Biochemist: A glycine, with no side chain to shield its backbone, lies in a loop at the heart of this site on a putative 3-methyladenine DNA glycosylase from a Chloroflexia bacterium.

The target sequence is: MTIAVVTGSRFERAWFARPTTEVATDLIGCLLISDLASGRTVGRIVETEAYCGPSDPASHSSWMRTKRVAAMARTPGLAYVYRSYGIHAMLNVVAKPDGDTGGILIRAVEPLAGLDLMVTRRGLASIPLLCTGPGRLCQAFGITLDDHGTDLVAGSRIWFEPGTPPAAISASGRIGITRGTEHQWRFFETGSRFVSGRRPGALPR

The starting minibinder, 68 residues long, is: DEDNTEGLSLSEKLDRVLAGIYRAFKDPETSEEDRRLYREMLIRLYERHRDQMTPEQIAEIFRLLRMG

Modelled complex:
């Protein structure tokens, strides 16, 4: 049985207080768990992107530079949820290496448990489309702007656990950016059918 | 990029989901692993929503379980 086993084993805050790209790659293969009164959803992370603080020109809208956001960004292991263009929430994880802050966008997961909740929330049944993209996975997991600031270490709403390690990780340029394009800070499980960045006709950001 | 289903009732969403599962079961390219996930999904949809389902929706779940 390959259904993910949620163990309650959590990462400590120090695990997120590492270089942003290291946390982003280490999250590949980990479980994302979301627990609501409506039920639990579980997925295995297959795609992330690193955004490495104020020095990274691809960081959106100076989110790390505002006083309110900068105060939140000082605590590694918090969720930073923002709305992209349109209606979709985007889940980011705060990482805080020494002397810099960063965020990891969760871009795609392999759905593992709570698929009944996912299809109901998404209003569609296609398993490859449930969680293959940052907006899609948030809708499937019931993650909204109200989850901004959730503590992924100490809380019980959203968190990570170890999962099945990937056999191979690929890196590429980040999707939908026009600055900082030289950085290979999109990470994904090689060969996974759940990776989002392969949609034909997707428009750049 | 994805069909926007905001504004649909639970019953309308369930109809769309059941129709999608029917199409997946009819598709010869649907893998055995995905068929297993759809069967588990059908059971859990029934368990979670049976008090809010129409008799036609309940019948469709059991028809799909026999089919897939």
């Amino acid at each position: 049985m390959t259904i993910a086993v949620v163990t309650g084993s959590r990462f400590e805050r120090a695990w997120f207080a590492r270089p942003t790209t290291e946390v982003a790659t280490d999250l590949i293969g980990c479980l994302l768990i979301s627990d609501l009164a409506s039920g639990r959803t579980v997925g295995r992370i297959v795609e992330t992107e690193a955004y490495c603080g104020p020095s990274d020109p691809a960081s959106h809208s100076s989110w790390m530079r505002t006083k309110r956001v900068a105060a939140m960004a000082r605590t590694p292991g918090l969720a930073y949820v923002y709305r992209s263009y349109g209606i979709h929430a985007m889940l980011n994880v705060v990482a805080k290496p020494d002397g810099d802050t960063g965020g990891i966008l969760i871009r795609a997961v392999e759905p593992l448990a709570g698929l009944d909740l996912m299809v109901t929330r998404r209003g569609l049944a296609s398993i490859p489309l449930l969680c293959t993209g940052p907006g899609r996975l948030c809708q499937a997991f019931g993650i909204t702007l109200d989850d901004h600031g959730t503590d992924l270490v100490a809380g019980s709403r959203i968190w990570f656990e170890p999962g099945t390690p990937p056999a191979a990780i690929s890196a590429s340029g980040r999707i939908g950016i026009t600055r900082g394009t030289e950085h290979q800070w999109r990470f994904f499980e090689t060969g996974s059918r759940f990776v989002s960045g392969r949609r034909p006709g997707a428009l750049p950001r | 990029d994805e069909d926007n289903t905001e504004g649909l009732s639970l019953s309308e969403k369930l109809d769309r989901v059941l129709a999608g599962i029917y199409r997946a079961f009819k598709d010869p390219e649907t893998s055995e692993e995905d068929r297993r996930l759809y069967r588990e999904m059908l059971i859990r949809l029934y368990e979670r929503h049976r008090d809010q389902m129409t008799p036609e929706q309940i019948a469709e779940i059991f028809r799909l379980l026999r089919m897939g």

How do they meet?

Structural biologist: The structures and effects described here are computed predictions, plausible but unconfirmed by measurement. The binder's first helix lies against that glycine, target Gly123. Its second helix covers target Leu115, Asp116, Val119 and Ile127, and its N-terminal loop reaches target Arg122.

Biochemist: Should I worry that G20E, Y38A and L45V might wreck binding?

Structural biologist: Yes, binding is predicted to worsen greatly. In the parent sequence, binder Tyr38 hydrogen-bonds to the backbone of target Ala125 and Ile127, binder Leu45 rests on target Asp116 and Val119, and binder Gly20 grazes target Ala125. The design has no reliable pose. Shrinking two contact residues while crowding the glycine's position could explain that.

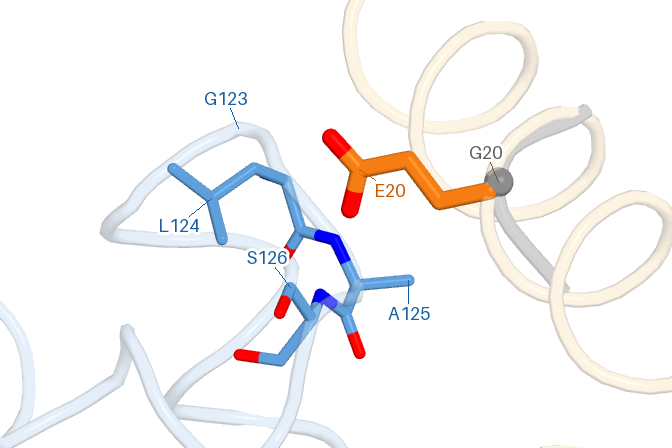
G20E overlaid on the parent pose near target Gly123 to Ser126, with the old side chain gray, the new one orange and target residues blue. Dashes in these pictures mark polar contacts in a single prediction; only those that persist from model to model count as bonds in the text.

Biochemist: Do M41I, R44S and H49N weaken or strengthen the binder's grip?

Structural biologist: They strengthen the predicted grip, and this becomes the parent sequence. All lie in the second helix. Binder Ile41 keeps methionine's contacts with target Leu115 and Val119 but gives up Asp116 and Ile127. Binder Ser44 still meets target Asp116, while binder Asn49 loses a faint touch on target Thr120. A compact, branched side chain may suit that hydrophobic patch, though no mutation can be credited alone.

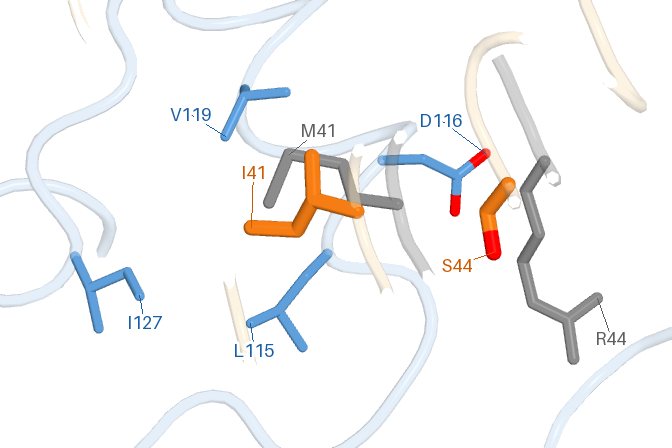
M41I and R44S beside target Leu115, Asp116, Val119 and Ile127.

Biochemist: Do L14K, R16E and L45D improve affinity?

Structural biologist: No, predicted affinity drops steeply, and no dependable pose emerges. In the first helix, binder Leu14 originally brushes target Thr120, and binder Arg16 donates a hydrogen bond to the backbone of target Gly123, which glutamate cannot do. Binder Asp45 would also face target Asp116, probably repelling it.

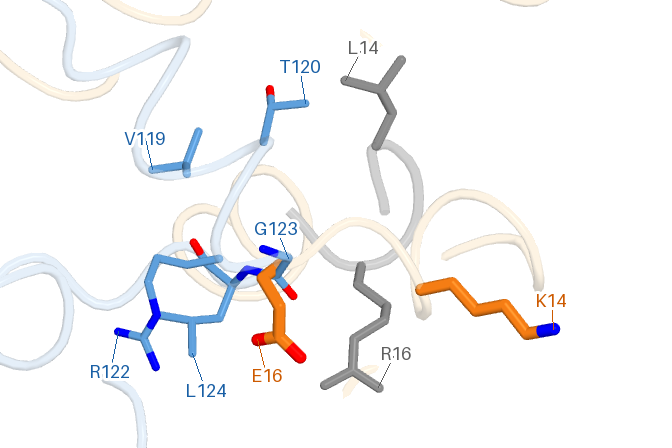
R16E and L14K overlaid on the parent pose near target Thr120, Arg122 and Gly123.

Biochemist: What do E6L, G20F and D27W do to the strength of the complex?

Structural biologist: They weaken the modelled complex severely, leaving its arrangement uncertain. In the parent sequence, binder Glu6 lies against target Ile87, while binder Asp27, also in a loop, has no steady partner. Phenylalanine at binder position 20 may not fit beside target Ala125, as I suspect for glutamate.

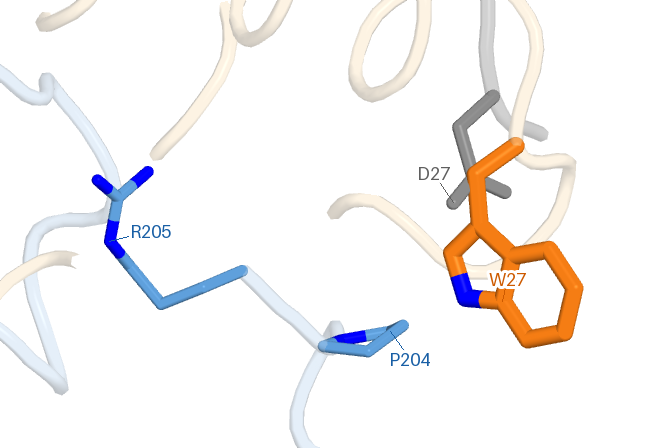
D27W with target Pro204 and Arg205.

Biochemist: Is the design with Y38S and R48Y worth pursuing?

Structural biologist: No, it is expected to bind far worse. Binder Arg48, in the second helix, forms a salt bridge with target Asp116, hydrogen-bonds to the backbone of target Ser38 and leans on target Leu117. Tyrosine there only skims Asp116. Binder Ser38 likewise loses the ring's packing and the bond to target Ala125. New packing by binder Ile21 and Leu37 apparently cannot compensate.

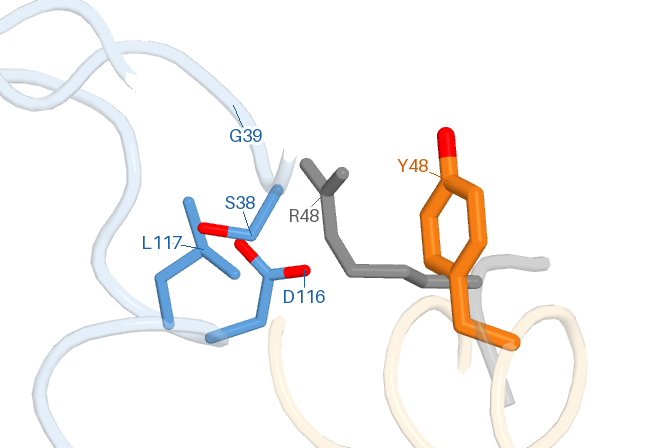
R48Y beside target Ser38, Gly39, Asp116 and Leu117.

Biochemist: Tell me if R16Y and R48I compromise binding.

Structural biologist: Yes, predicted binding is badly compromised, with no trustworthy pose. Both binder arginines hydrogen-bond to target backbone, at Gly123 and Ser38 respectively. Isoleucine offers neither a side-chain donor nor a charge for target Asp116, and tyrosine probably lacks arginine's flexible reach.

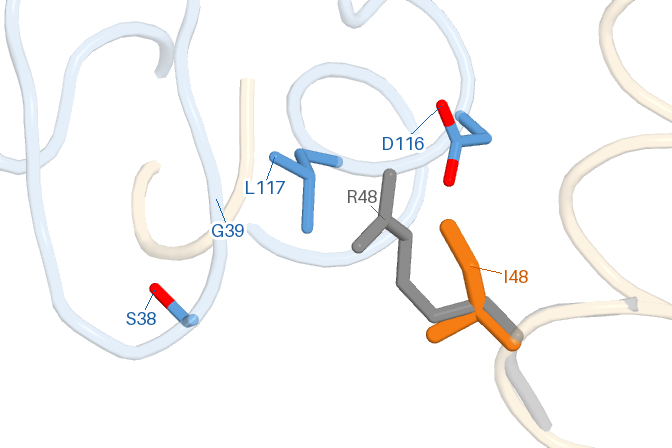
R48I overlaid on the parent pose near target Ser38, Asp116 and Leu117.

Biochemist: Should I worry that E29K and E40V might wreck binding?

Structural biologist: No, they are predicted to enhance it, and both join the parent sequence. Neither binder position 29, in a loop, nor 40, in the second helix, steadily touches the target before or after, so contacts don't explain the gain.

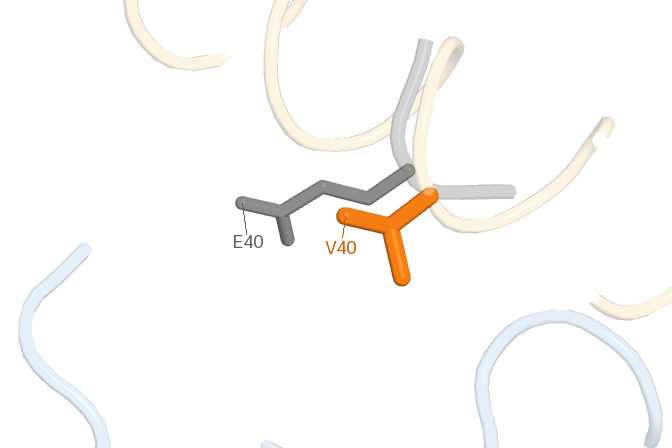
E40V, with no target residue close enough to draw.

Biochemist: Do E6M and R48S loosen or tighten the grip?

Structural biologist: They loosen it in the prediction. Binder Met6 settles against target Ile87 more fully than glutamate does, but binder Ser48 hardly reaches target Asp116. Losing arginine's salt bridge, backbone bond and packing plausibly outweighs that gain.

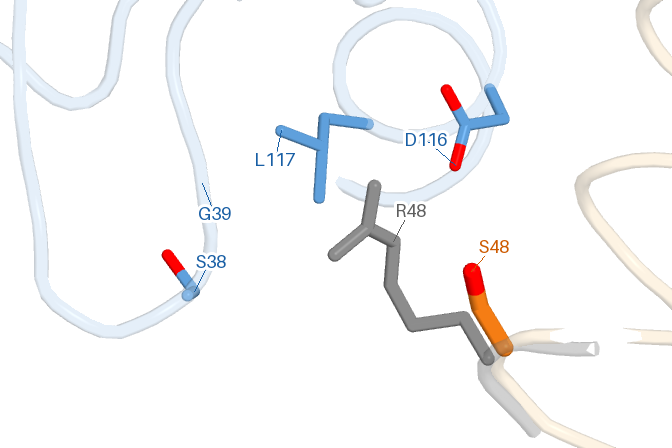
R48S beside target Ser38, Asp116 and Leu117.

Biochemist: Can you tell me whether K29D and L37R improve affinity?

Structural biologist: No improvement: computed affinity is about steady, so the parent sequence stays. Binder position 29 remains out of contact. In the second helix, binder Arg37 preserves leucine's packing against target Leu115 and Ile127. It adds a salt bridge to target Glu110 but approaches target Arg193, so attraction and repulsion may cancel.

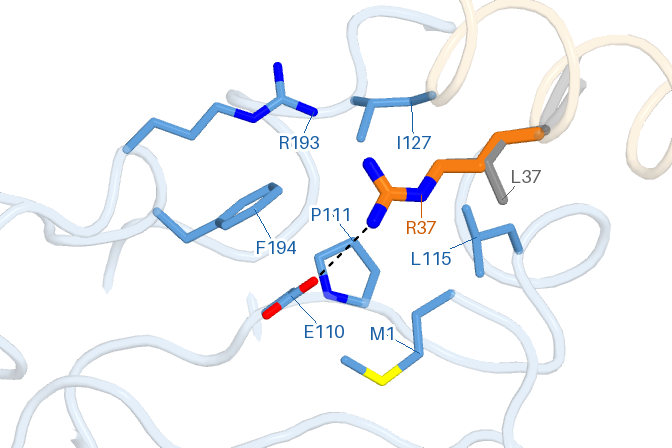
L37R among target Glu110, Leu115, Ile127 and Arg193.

Biochemist: What do D3Y, I21W and L37M do to the complex?

Structural biologist: They are predicted to weaken it greatly, and the binder sits differently. Binder Asp3, in the N-terminal loop, pairs with target Arg122 and Arg136, whereas tyrosine goes to target Leu145. Binder Trp21 loses isoleucine's light touch on target Ala125, and binder Met37 moves to target Ile87, His88 and Gln139. Any of the three could drive the shift.

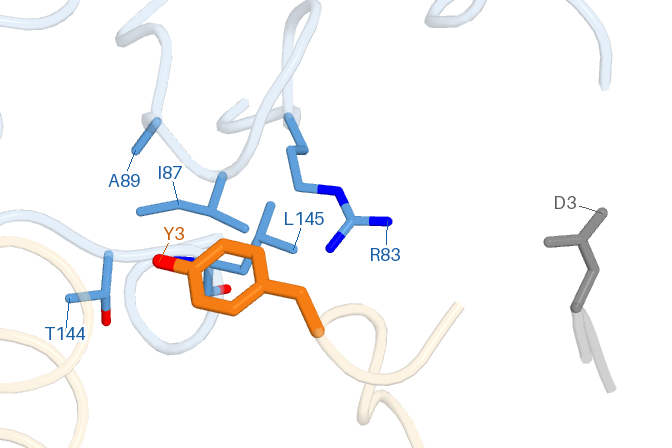
D3Y near target Ile87, Thr144 and Leu145, with the parent binder overlaid on the new pose.

Biochemist: Is the design with D3R, E33R and R48Q worth pursuing?

Structural biologist: No, it is modelled to bind worse. Binder Arg3 loses the bridges to target Arg122 and Arg136, although binder Glu2 takes them over. Binder Arg33 trades a brush with target Met1 for a bridge to target Glu110, close to the like-charged target Arg193. Binder Gln48 only grazes target Asp116, and that uncompensated loss may matter most.

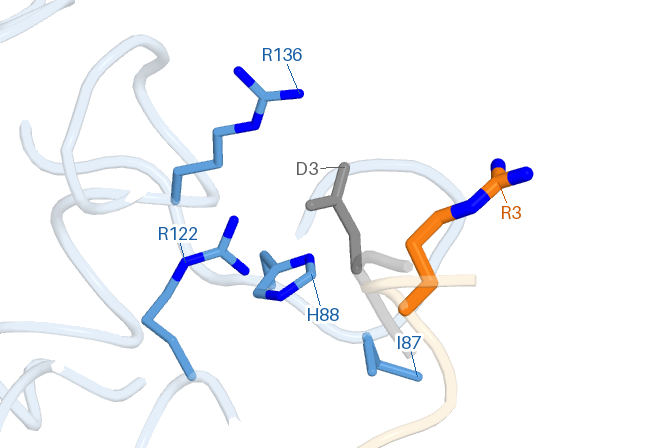
D3R near target Ile87, His88, Arg122 and Arg136.

Biochemist: Tell me if S9T, K13R and E33H compromise binding.

Structural biologist: They don't; predicted binding strengthens, and all three enter the parent sequence. In the first helix, binder Arg13 keeps lysine's contact with target Gly123 and adds hydrogen bonds to the backbone of target Thr120 and Arg121. Arginine's several donors suit the carbonyls exposed at a helix end, which is a likely explanation, though not an isolated one. Binder position 9 stays out of contact, and binder His33 merely brushes target Arg193 instead of Met1.

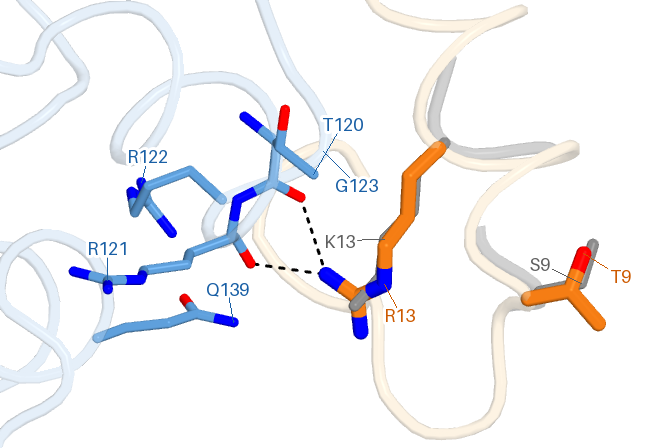
K13R and S9T with target Thr120, Arg121, Gly123 and Gln139.

Biochemist: Should I worry about R13Y, R16Y and V17I wrecking binding?

Structural biologist: Yes, binding is predicted to worsen sharply, without a convincing pose. The design removes both binder arginines that bond to target backbone at Thr120, Arg121 and Gly123. It also enlarges binder Val17, which nestles against target Val119, Gly123 and Leu124. Such a close approach may leave little room for bulk.

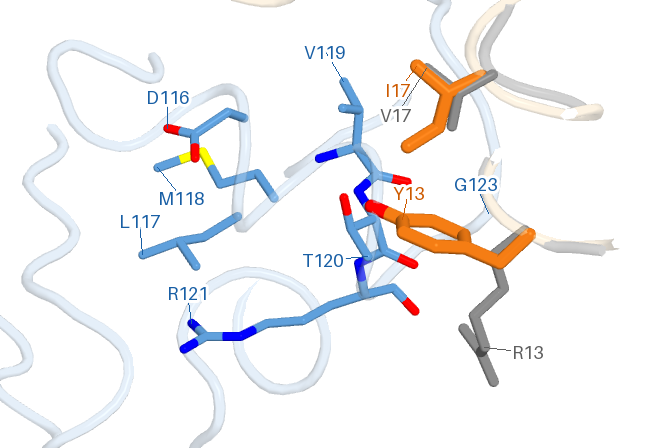
R13Y and V17I overlaid on the parent pose near target Val119, Thr120, Arg121 and Gly123.

Biochemist: Do D3Q, L10H and Y38W weaken or strengthen the grip?

Structural biologist: They weaken the modelled grip. Binder Gln3 forfeits aspartate's salt bridges, while binder His10, like leucine, just skims target Thr120. Binder Trp38 spreads over target Val119, Ala125, Ser126 and Ile127 but lacks tyrosine's backbone bond, and the first helix loses contacts too. A larger ring may cost precision of fit.

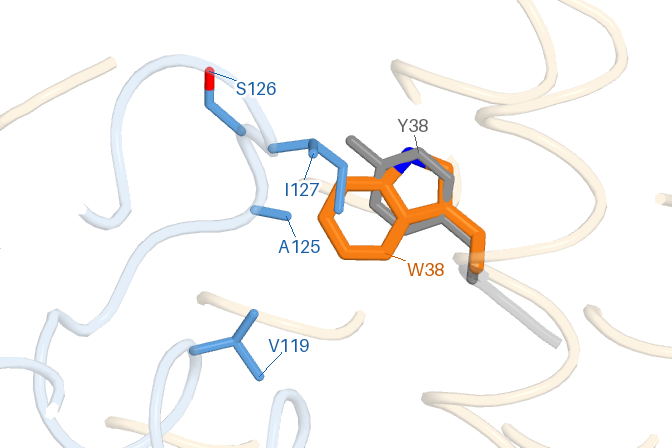
Y38W against target Val119, Ala125, Ser126 and Ile127.

Biochemist: Does affinity improve with D34T, L45I and R48H?

Structural biologist: No, expected affinity drops. Binder Asp34 touches target Ile127 and pairs with target Arg193, whereas threonine contacts target Arg205. Binder Ile45 makes only glancing contacts where leucine packs, suggesting that shape matters as well as hydrophobicity. Binder His48 hydrogen-bonds to target Asp116 but misses target Ser38 and Leu117.

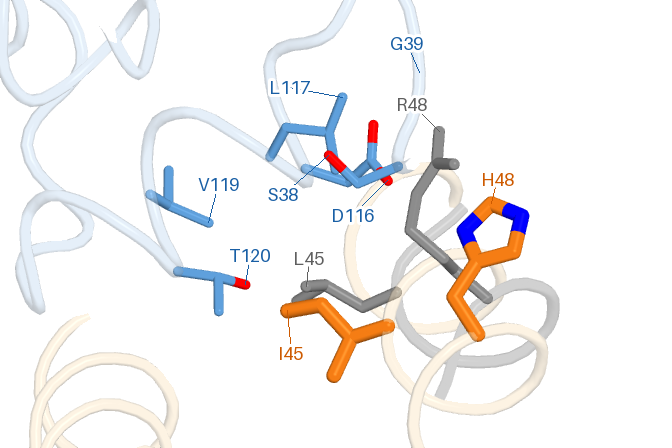
R48H and L45I beside target Ser38, Asp116, Leu117 and Val119.

Biochemist: What do L14M, R16H and L45Q do to the strength of the complex?

Structural biologist: They weaken it greatly in the prediction. Yet binder Met14 still brushes target Thr120, and binder His16 keeps the bond to target Gly123 while adding contact with Leu124. Binder Gln45 gains hydrogen bonds to target Asp116 and Thr120 but leaves Val119. Burying a polar group may be costly, though the contacts don't fully explain so large a loss.

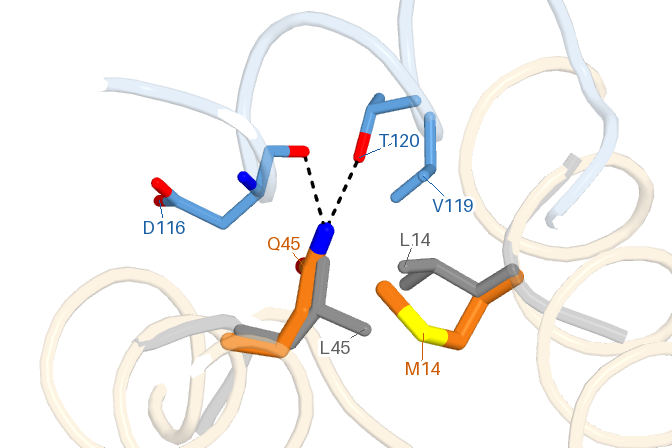
L45Q and L14M beside target Asp116, Val119 and Thr120.

Biochemist: Is the design with D3A, I21L and D34P worth pursuing?

Structural biologist: No, it is predicted to bind far worse. Both binder aspartates lose their salt bridges, although binder Glu2 again picks up target Arg122 and Arg136. Binder Leu21 presses closer to target Ala125, while binder Tyr38 loses its hold there. Proline may also disturb the second helix.

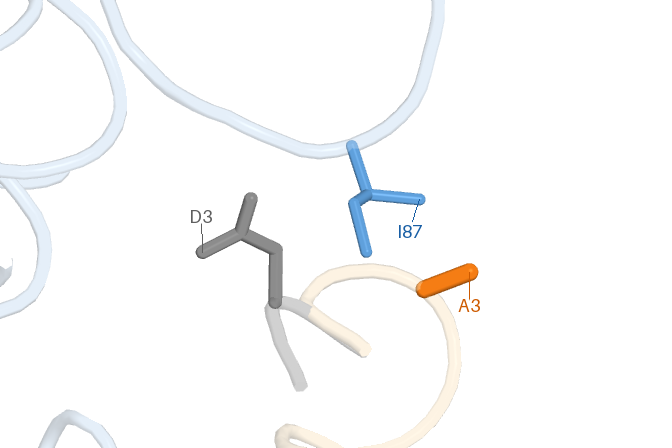
D3A near target Ile87, with the parent binder overlaid on the new pose.

Biochemist: Tell me if E2D, D3Y and V17A compromise binding.

Structural biologist: No, predicted binding is essentially intact, and the parent sequence stays. Binder Asp2 takes over the bridges to target Arg122 and Arg136, while binder Tyr3 lies against target His88, Gly135 and Arg136. Binder Ala17 retains only target Val119, and binder Arg16 touches target Gly123 without its hydrogen bond. Gains and losses may balance.

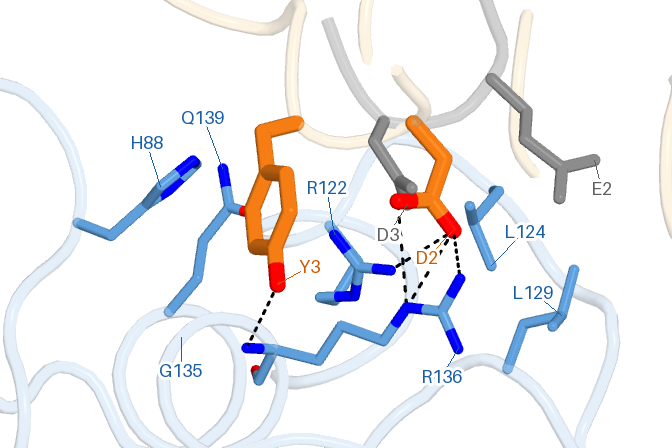
D3Y and E2D among target His88, Arg122, Leu124 and Arg136.

Biochemist: Which design is best overall?

Structural biologist: The one carrying S9T, K13R, E29K, E33H, E40V, M41I, R44S and H49N. It is predicted to bind far better than the start, with a confidently modelled interface.

Its sequence is: DEDNTEGLTLSERLDRVLAGIYRAFKDPKTSEHDRRLYRVILISLYERNRDQMTPEQIAEIFRLLRMG

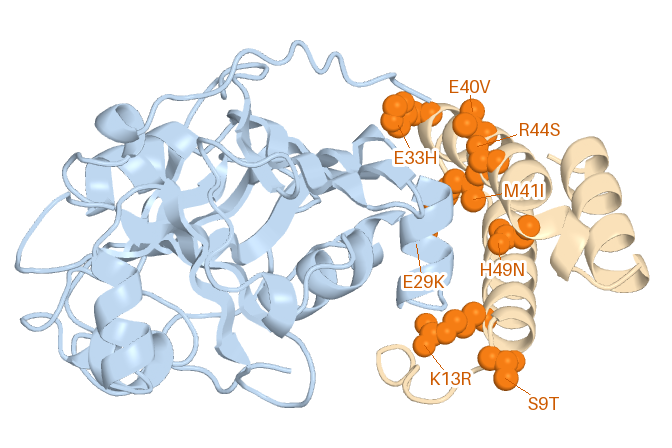
The final complex, with the target pale blue, the binder pale orange and side chains that differ from the start as orange spheres.

Biochemist: So what does this target want from a binder?

Structural biologist: The predictions favor a hydrophobic center ringed by backbone hydrogen bonds and salt bridges, though the mutations come in groups, so each position's role is inferred. Binder Val17, Leu37, Ile41 and Leu45 cover target Leu115, Val119 and Ile127. Every design replacing binder Leu45 fares worse, whereas binder Ala17 and Arg37 each appear in a design that holds steady.

Around that center, they favor arginine at binder position 48 to span target Asp116 and Ser38, tyrosine at 38 to combine packing with a bond to target Ala125, and arginines at 13 and, less certainly, 16 for the target backbone from Thr120 to Gly123. Binder Asp34 complements target Arg193, and an acid at binder position 2 or 3 suits target Arg122 and Arg136, though that pairing alone doesn't rescue a design.

On the binder, the predictions argue against bulk at Gly20, polar or beta-branched replacements for Leu45, proline at 34, and giving up Tyr38 or Arg48, whose side chains both pack against the target and bond to its backbone.